Side-chain swaps in a minibinder against a MerR family regulator

The target is a MerR family DNA-binding transcriptional regulator from Bacillaceae.

Target sequence: MRIGEFIQVVHSTKDTVRHYEELGLIVPKRDSSYRSYQQKDVQDFQAIKEMQSLGLTLKEVQTFFEMKRTNGCGSDQLLQGVKLKLEKKRLEIQEQEKELKNKRLQVEGLISSLDRL

Starting minibinder sequence: DEEFAEAYRGLTRSQVFRALRRALYLKFFFFGDDDEEAYQRLADRIIRIFRLARRLGLISERQFRRLERLARRRAAGEVDDEEEAAEAAEEEQ

Co-folded model of the target and the binder:
Amino acid sequence: MRIGEFIQVVHSTKDTVRHYEELGLIVPKRDSSYRSYQQKDVQDFQAIKEMQSLGLTLKEVQTFFEMKRTNGCGSDQLLQGVKLKLEKKRLEIQEQEKELKNKRLQVEGLISSLDRL
Amino acid sequence: DEEFAEAYRGLTRSQVFRALRRALYLKFFFFGDDDEEAYQRLADRIIRIFRLARRLGLISERQFRRLERLARRRAAGEVDDEEEAAEAAEEEQ
Repeated sequence: MRIGEFIQVVHSTKDTVRHYEELGLIVPKRDSSYRSYQQKDVQDFQAIKEMQSLGLTLKEVQTFFEMKRTNGCGSDQLLQGVKLKLEKKRLEIQEQEKELKNKRLQVEGLISSLDRL
Repeated sequence: DEEFAEAYRGLTRSQVFRALRRALYLKFFFFGDDDEEAYQRLADRIIRIFRLARRLGLISERQFRRLERLARRRAAGEVDDEEEAAEAAEEEQ
């Protein structure tokens, strides 16, 4: 399929698709004059969206794509590497939760102090 | 099973559905093979996880059937309709 149909299928924009192409995350086949997007490109696009929804940056997404290419689909090395990276992300998110809780408590304290003016 | 249920503690059925759908797409991305038998075996393993989630009350029967259909279509190399899956999740809200 060409870019116009691909954008509709993946519910995105031309700019986003081109950005992923620039990063090497989406590599459409070349039909003499045009880029041809395949089912694999749709599936890869969906995987990128799901990784970003978890809070992964595009650089982290690129790392996962590189790991898949280097270690081979379905390998134990890929599984262990993915688990390690996701565990690191989990710990980062936990730290953010603690920081937000501290900020909430500080705001609540300030509100309480204003009630005593 | 206890560990599985704990991973989704405090989530709504809609949130669990989206998490399982996300896990489906990522598992096929990382561990899907070009071999049709391997795709079907992966789908069967994933569907057993969805069935466990249904038995534990983490998702509804309707959500289970939608997740099962998604897994079977993905194993067949078909493109999933993300809007249809999102509509199912929203209906459970």

All structures and binding effects described here are predicted by computer, not measured in a laboratory.

Should swapping the binder's valine 79 to leucine be avoided? Not necessarily; it is predicted to be neutral. Either side chain at this loop position rests against the target's Gln39 and Val42, so the extra carbon finds no new partner. The starting design remains the parent, the best design so far, on which the next mutant is built.

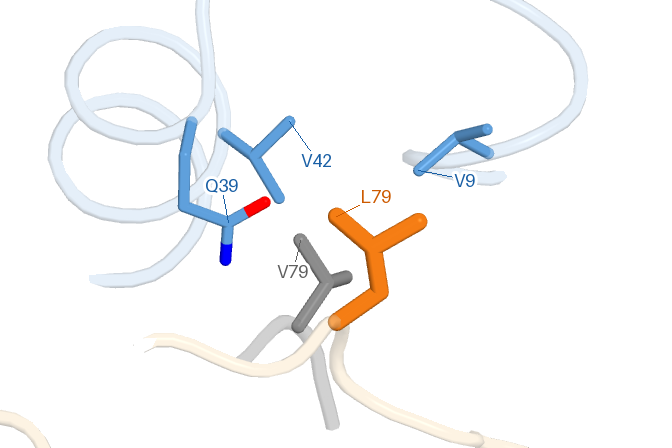
Valine 79 to leucine, with the old side chain in gray, the new one in orange and target Val9, Gln39 and Val42 in blue. Throughout, dashed lines are the polar contacts of just the one model drawn; some don't hold up in repeat predictions, and the text doesn't count them.

Would ordering tyrosine 25 to isoleucine with arginine 74 to glutamine give you a better binder than you have now? Yes, a better one is predicted. In helix 2, Tyr25 lay against only the target's Glu50, whereas Ile25 also reaches Gln46 and Ala47. In helix 4, Gln74 replaces arginine's packing against target Gln43 with a hydrogen bond involving the backbone, and elsewhere binder Arg21 gains a salt bridge to Glu50. Compact isoleucine may fit the target helix more closely, but neither swap can take the credit alone. This mutant becomes the parent.

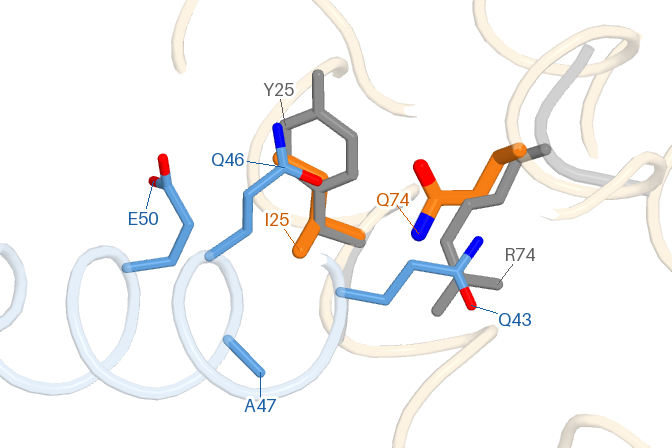
Tyrosine 25 to isoleucine and arginine 74 to glutamine, with target Gln43, Gln46, Ala47 and Glu50.

Does the mutant with phenylalanine 30 to valine and phenylalanine 31 to tyrosine bind less well than the parent? Yes, less well in the model. Phe30, in helix 2, nestles among the target's hydrophobic Met51, Phe64, Leu78 and Val82. Valine keeps the backbone hydrogen bond to target Gly74 but trades that cluster for Leu79, while binder Tyr31 keeps Gly74 and loses Leu79. The binder's pose also shifts. Losing the ring at 30 is a plausible cause, though the tyrosine may contribute.

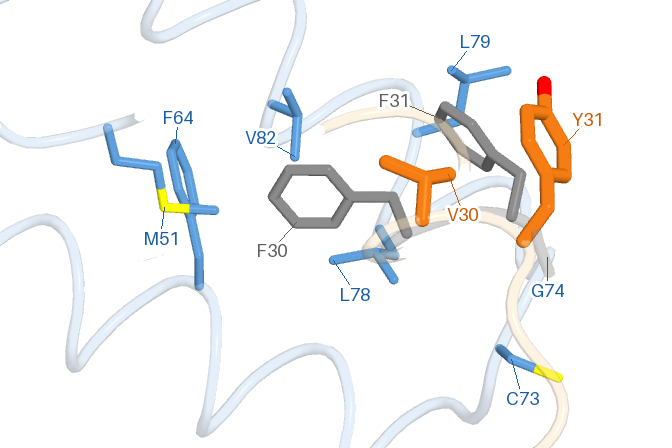
Phenylalanine 30 to valine and phenylalanine 31 to tyrosine, with target Met51, Phe64, Gly74, Leu78, Leu79 and Val82.

Is the mutant with arginine 22 to methionine and phenylalanine 31 to valine worse at binding than the parent? No, it is computed to be equivalent. In helix 2, Met22 loses the salt bridge to target Glu50 but still lies along Glu50 and Leu54. Val31 only grazes the target's Cys73, Gly74 and Leu79. Neither that bridge nor the ring at 31 seems essential, but with no gain, the parent stays.

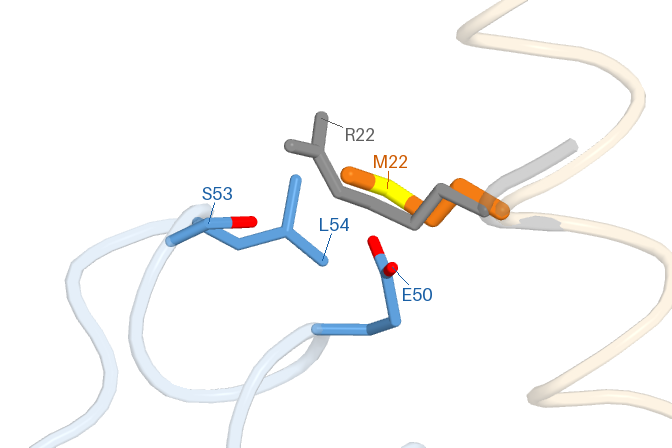
Arginine 22 to methionine, with target Glu50, Ser53 and Leu54.

Should glutamate 78 to asparagine be avoided? Not necessarily; predicted binding is about the same. This loop glutamate skims the target's Gln39 and Gln43, and asparagine skims only Gln39, so there seems little to lose.

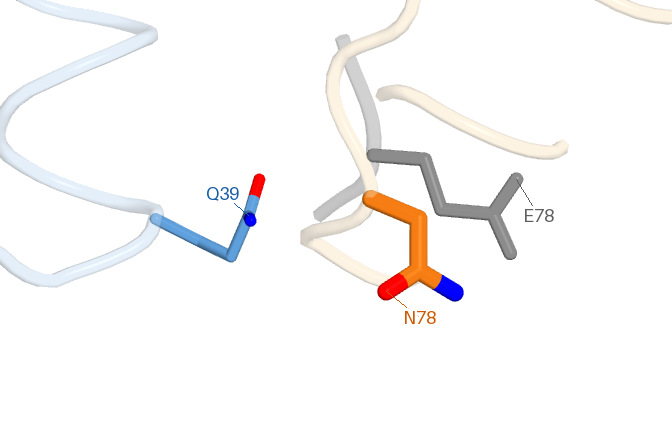
Glutamate 78 to asparagine, with target Gln39.

Would ordering glutamate 82 to tyrosine give you a better binder? No, expect an equivalent one. Glu82, in helix 5, sits near the like charge of target Glu50. Tyrosine removes that pairing and leans on target Gln46, which looks helpful but brings no clear advantage.

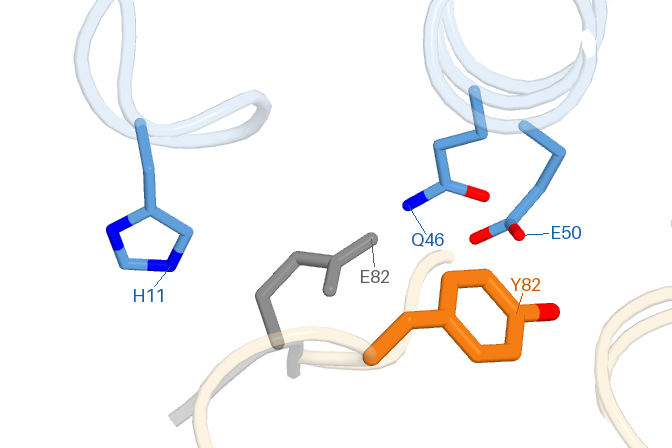
Glutamate 82 to tyrosine, with target His11, Gln46 and Glu50.

Does the mutant with arginine 48 to glutamate and alanine 88 to valine bind less well than the parent? No, it is predicted to bind just as well. These positions, in helices 3 and 5, have no lasting contact with the target before or after. Binder Ile25 slips off target Ala47 at no evident cost.

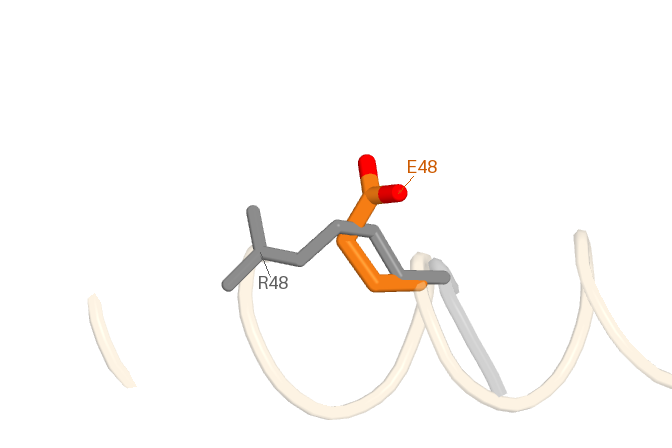
Arginine 48 to glutamate, with no target residue near enough to draw.

Is the glutamate 82 to aspartate mutant worse at binding than the parent? No, it is modelled as equivalent. The shorter acid no longer sits close to target Glu50 and finds no steady partner, while binder Val79 picks up contact with target Gln39. As with tyrosine, the result suggests that any repulsion here is minor.

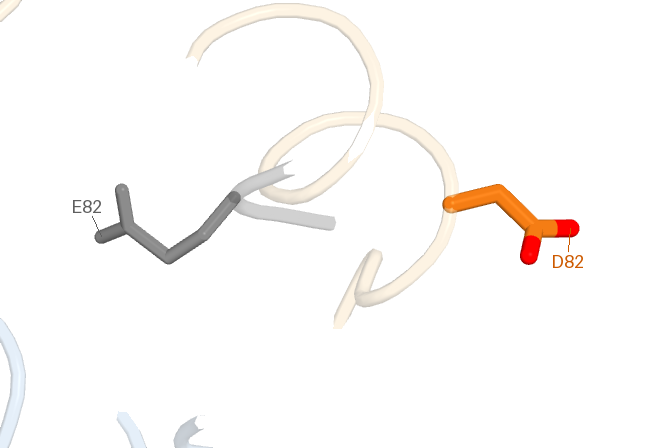
Glutamate 82 to aspartate, with the old binder laid onto the new pose and no target residue near enough to draw.

Should the combination of arginine 22 to leucine, phenylalanine 31 to leucine and glutamate 78 to glutamine be avoided? Not necessarily; the prediction is neutral. Leu22 covers target Glu50 and Leu54 without a salt bridge, Leu31 holds target Leu79 but lets go of Gly74, and Gln78 stays at the fringe. Again, nonpolar contact appears sufficient at 22.

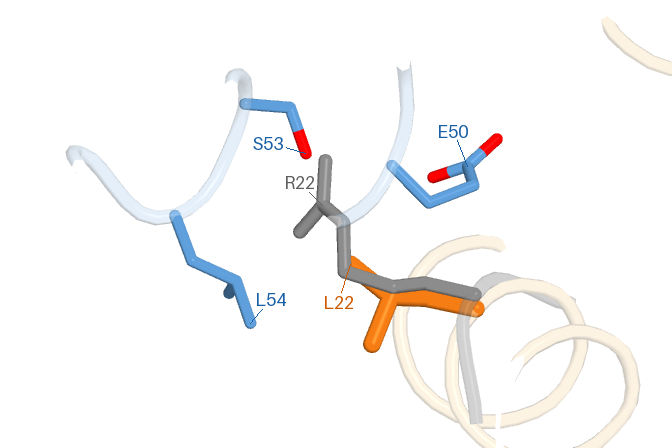
Arginine 22 to leucine, with target Glu50, Ser53 and Leu54.

Would ordering glycine 77 to histidine give you a better binder? No, an equivalent one is predicted. Where the loop glycine only brushed target Gln39 and Gln43, histidine hydrogen bonds to Gln43, and binder Gln74 settles against that residue too. The new bond may do little more than replace one with water.

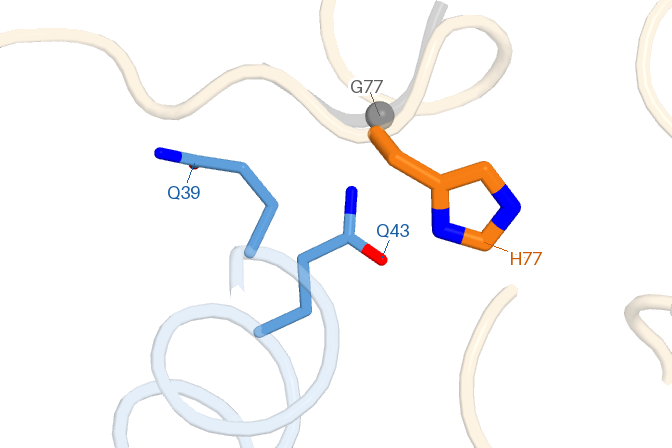
Glycine 77 to histidine, with target Gln39 and Gln43.

Does the mutant with leucine 26 to alanine and glutamate 78 to arginine bind less well than the parent? Yes, far less well, by prediction. Leu26, in helix 2, fits against the target's Ala47, Glu50 and Met51. Alanine keeps none of these contacts, and binder Phe30 loses Met51 as well. Arg78 merely grazes target Gln39, so the missing leucine is the likelier cause, although the charge reversal is not tested alone.

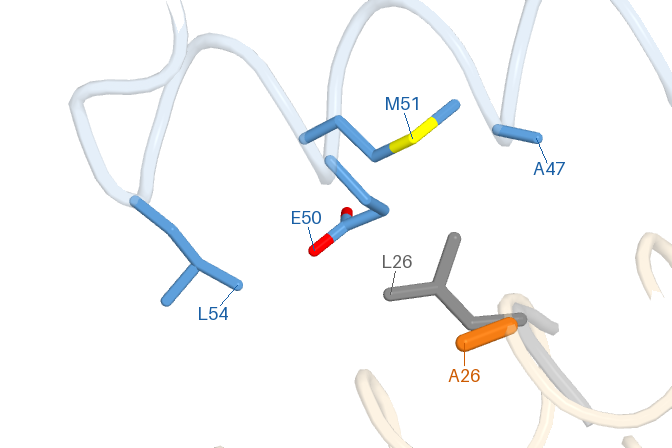
Leucine 26 to alanine, with target Ala47, Glu50, Met51 and Leu54.

Is the mutant with arginine 22 to lysine, isoleucine 25 to phenylalanine and glutamine 74 to arginine worse at binding than the parent? Yes, it is computed to be worse. Lys22 preserves arginine's contacts and adds a hydrogen bond to target Ser53. However, binder Phe25 and Leu26 both miss target Ala47, and Arg74 gives up the backbone hydrogen bond with target Gln43. With a ring at 25 and arginine at 74, the mutant resembles the starting design, which may explain the decline.

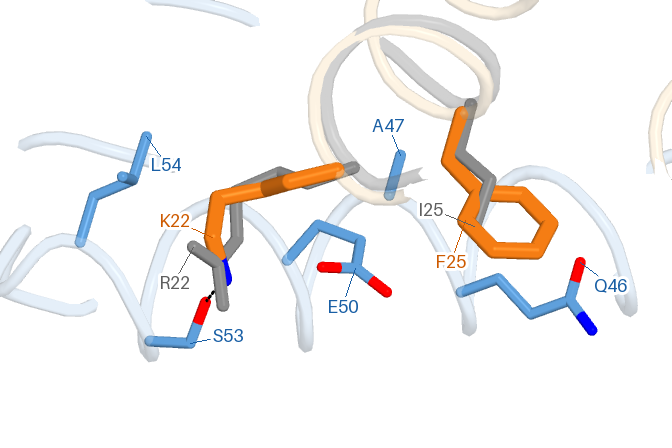
Arginine 22 to lysine and isoleucine 25 to phenylalanine, with target Gln46, Ala47, Glu50, Ser53 and Leu54.

Should phenylalanine 29 to tryptophan be avoided? Not necessarily; it is neutral in the model. At this helix 2 position, tryptophan retains the contacts with target Ala47, Met51, Phe65 and Lys68 and adds a hydrogen bond to Asp44. Binder Phe31 gains target Leu78, but Ile25 loses target Ala47 and Gln74 loses its bond to target Gln43. The gains and losses may cancel.

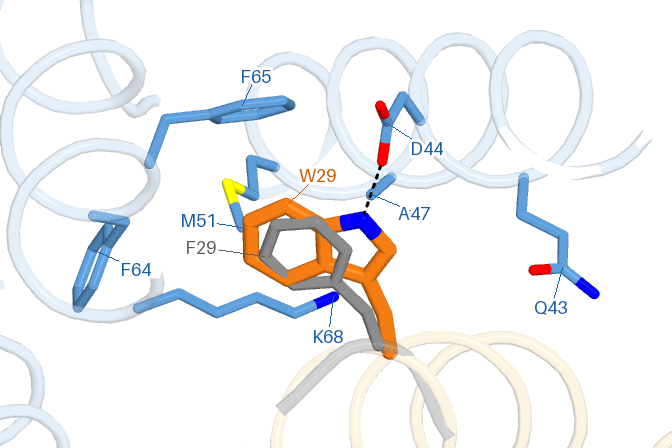
Phenylalanine 29 to tryptophan, with target Asp44, Ala47, Met51, Phe65 and Lys68.

Would ordering phenylalanine 31 to histidine give you a better binder? No, a far worse one is predicted. Phe31 rests on the target's Gly74 and Leu79, but the histidine mutant cannot be placed reliably, leaving no new contacts to interpret. A polar ring may be a poor match for this nonpolar patch.

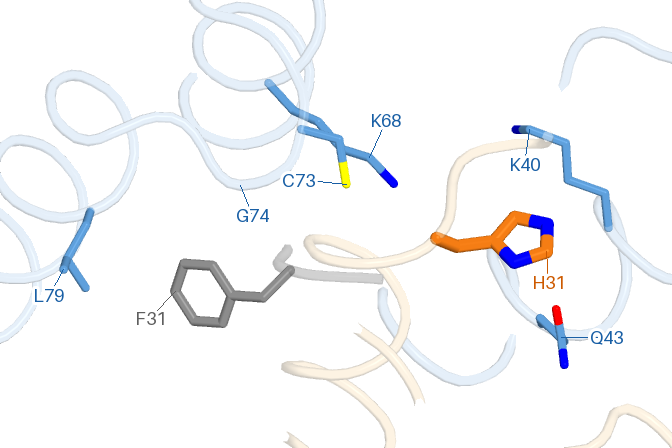
Phenylalanine 31 to histidine, laid onto the parent's pose, with target Lys68, Cys73, Gly74 and Leu79.

Does the phenylalanine 31 to methionine mutant bind less well than the parent? No, it is predicted to bind better. Methionine makes only glancing contact with target Cys73, Gly74 and Leu79, so the contacts do not explain the gain. Its flexible, unbranched chain may settle here more easily than a ring or the branched valine and leucine. This mutant becomes the parent.

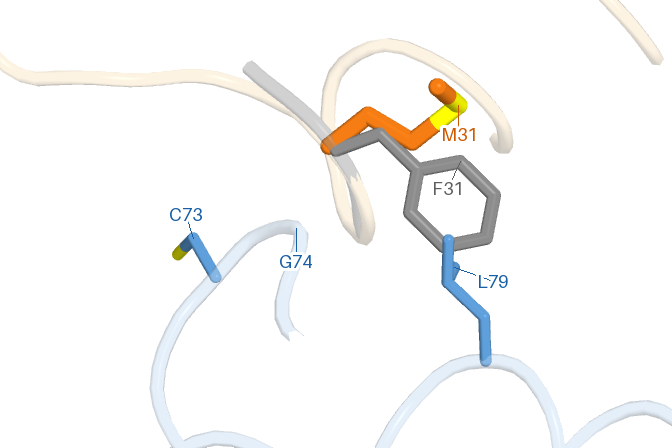
Phenylalanine 31 to methionine, with target Cys73, Gly74 and Leu79.

Is the mutant with aspartate 33 to glycine, tyrosine 39 to arginine and aspartate 81 to tyrosine worse at binding than the parent? No, it is computed to be better. None of the old residues had a steady target partner. Now Tyr81, in helix 5, lies against target Val9, while Gly33 in a loop and Arg39 in helix 3 lightly touch target Cys73 and Gln43, respectively. Binder Gln74 trades its bond with target Gln43 for one with Gln46, and binder Val79 gains packing and a backbone hydrogen bond with target Gln39. The new hydrophobic contact could matter, but no swap is isolated. All three pass into the new parent.

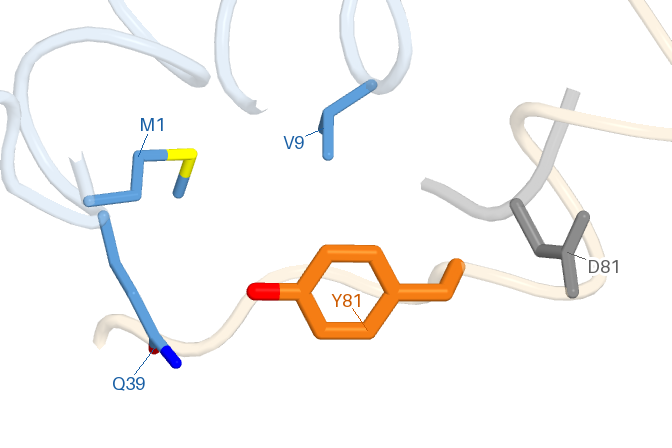
Aspartate 81 to tyrosine, with target Met1, Val9 and Gln39.

Should leucine 26 to glycine with phenylalanine 29 to tyrosine be avoided? Yes, predicted binding drops sharply. In the parent, both residues cover target Ala47 and Met51, whereas no trustworthy arrangement emerges for the mutant. Glycine removes the side chain and may loosen the helix, which fits the earlier alanine result, though tyrosine's hydroxyl could also do harm.

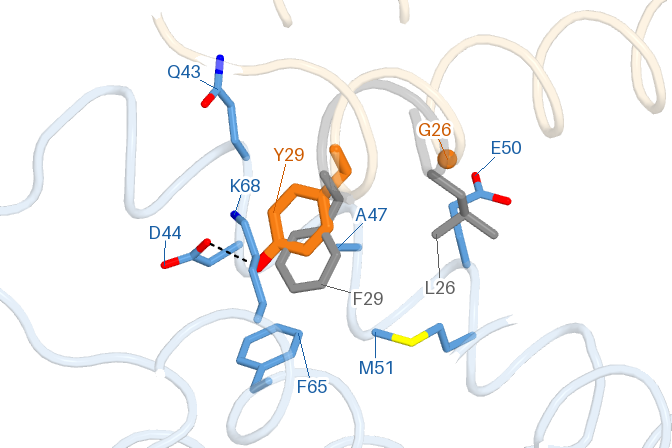
Leucine 26 to glycine and phenylalanine 29 to tyrosine, with target Ala47, Glu50, Met51, Phe65 and Lys68.

Would ordering phenylalanine 29 to proline give you a better binder? No, expect a far worse one. Proline keeps target Ala47 and the backbone hydrogen bond with Lys68, but loses the ring's packing against Met51, Phe65 and Lys68. Binder Phe30 takes up target Phe65 and Lys68 while leaving Val82, and binder Val79 and Glu84 lose packing against target Gln39 and Gln46, respectively. Proline probably underfills the site and may also strain the helix.

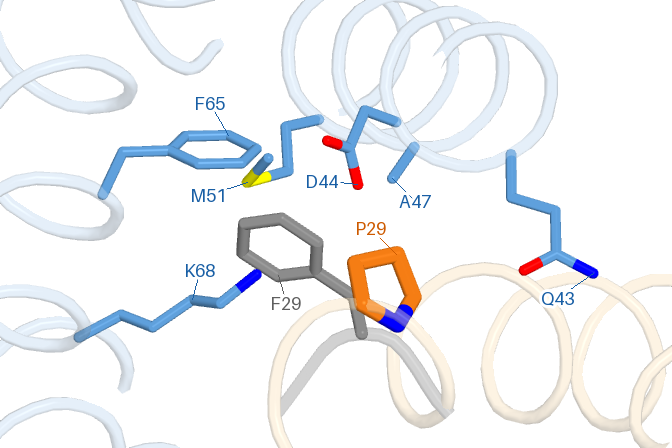
Phenylalanine 29 to proline, with target Ala47, Met51, Phe65 and Lys68.

Does the glutamate 78 to glutamine mutant bind less well than the parent? No, just as well in the model. In this parent, Glu78 has a backbone hydrogen bond with target Gln43, while glutamine only brushes Gln39 and Gln43. That bond seems dispensable, and the parent is kept.

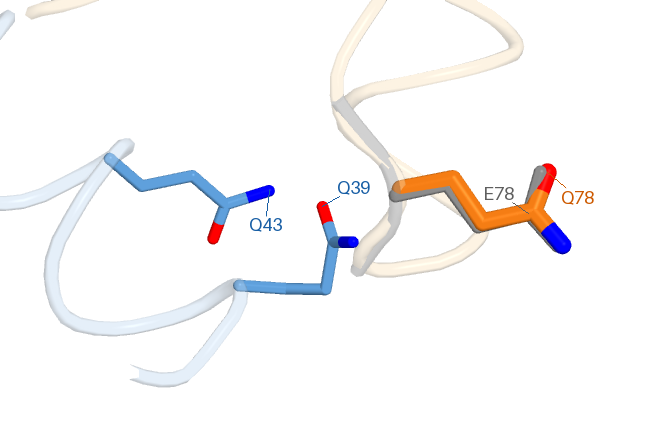
Glutamate 78 to glutamine, with target Gln39 and Gln43.

The best design overall carries Ile25, Met31, Gly33, Arg39, Gln74 and Tyr81. It is predicted to bind far better than the starting design, and its interface is modelled with confidence.

Final sequence: DEEFAEAYRGLTRSQVFRALRRALILKFFFMGGDDEEARQRLADRIIRIFRLARRLGLISERQFRRLERLARRQAAGEVDYEEEAAEAAEEEQ

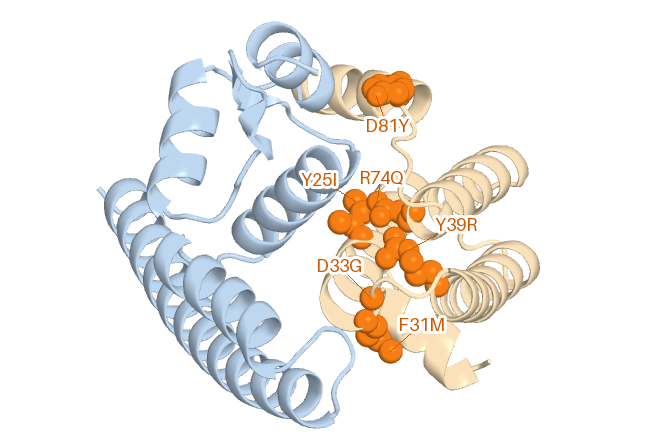
The final complex, with the target in pale blue, the binder in pale orange and side chains that differ from the start as orange spheres.

Against this target, the predictions favor a binder whose helix 2 presents substantial hydrophobic side chains: leucine at 26 over target Ala47 and Met51, phenylalanine or tryptophan at 29 against target Met51, Phe65 and Lys68, and phenylalanine at 30 against target Met51, Phe64 and Val82. Backbone hydrogen bonds with target Lys68 and Gly74 accompany this packing. Beside that core, they favor methionine at 31, and isoleucine at 25 paired with glutamine at 74. Binder Arg21 and Arg22 form salt bridges with target Glu50, although methionine or leucine appears to serve at 22.

Farther out, the predictions favor Tyr81 against target Val9, in company with binder Gly33 and Arg39, while single swaps at 77, 78, 79 and 82 make little difference. They argue against proline at 29 and histidine at 31 and, on the evidence of combined swaps, against shrinking 26 or 30 or pairing a ring at 25 with arginine at 74.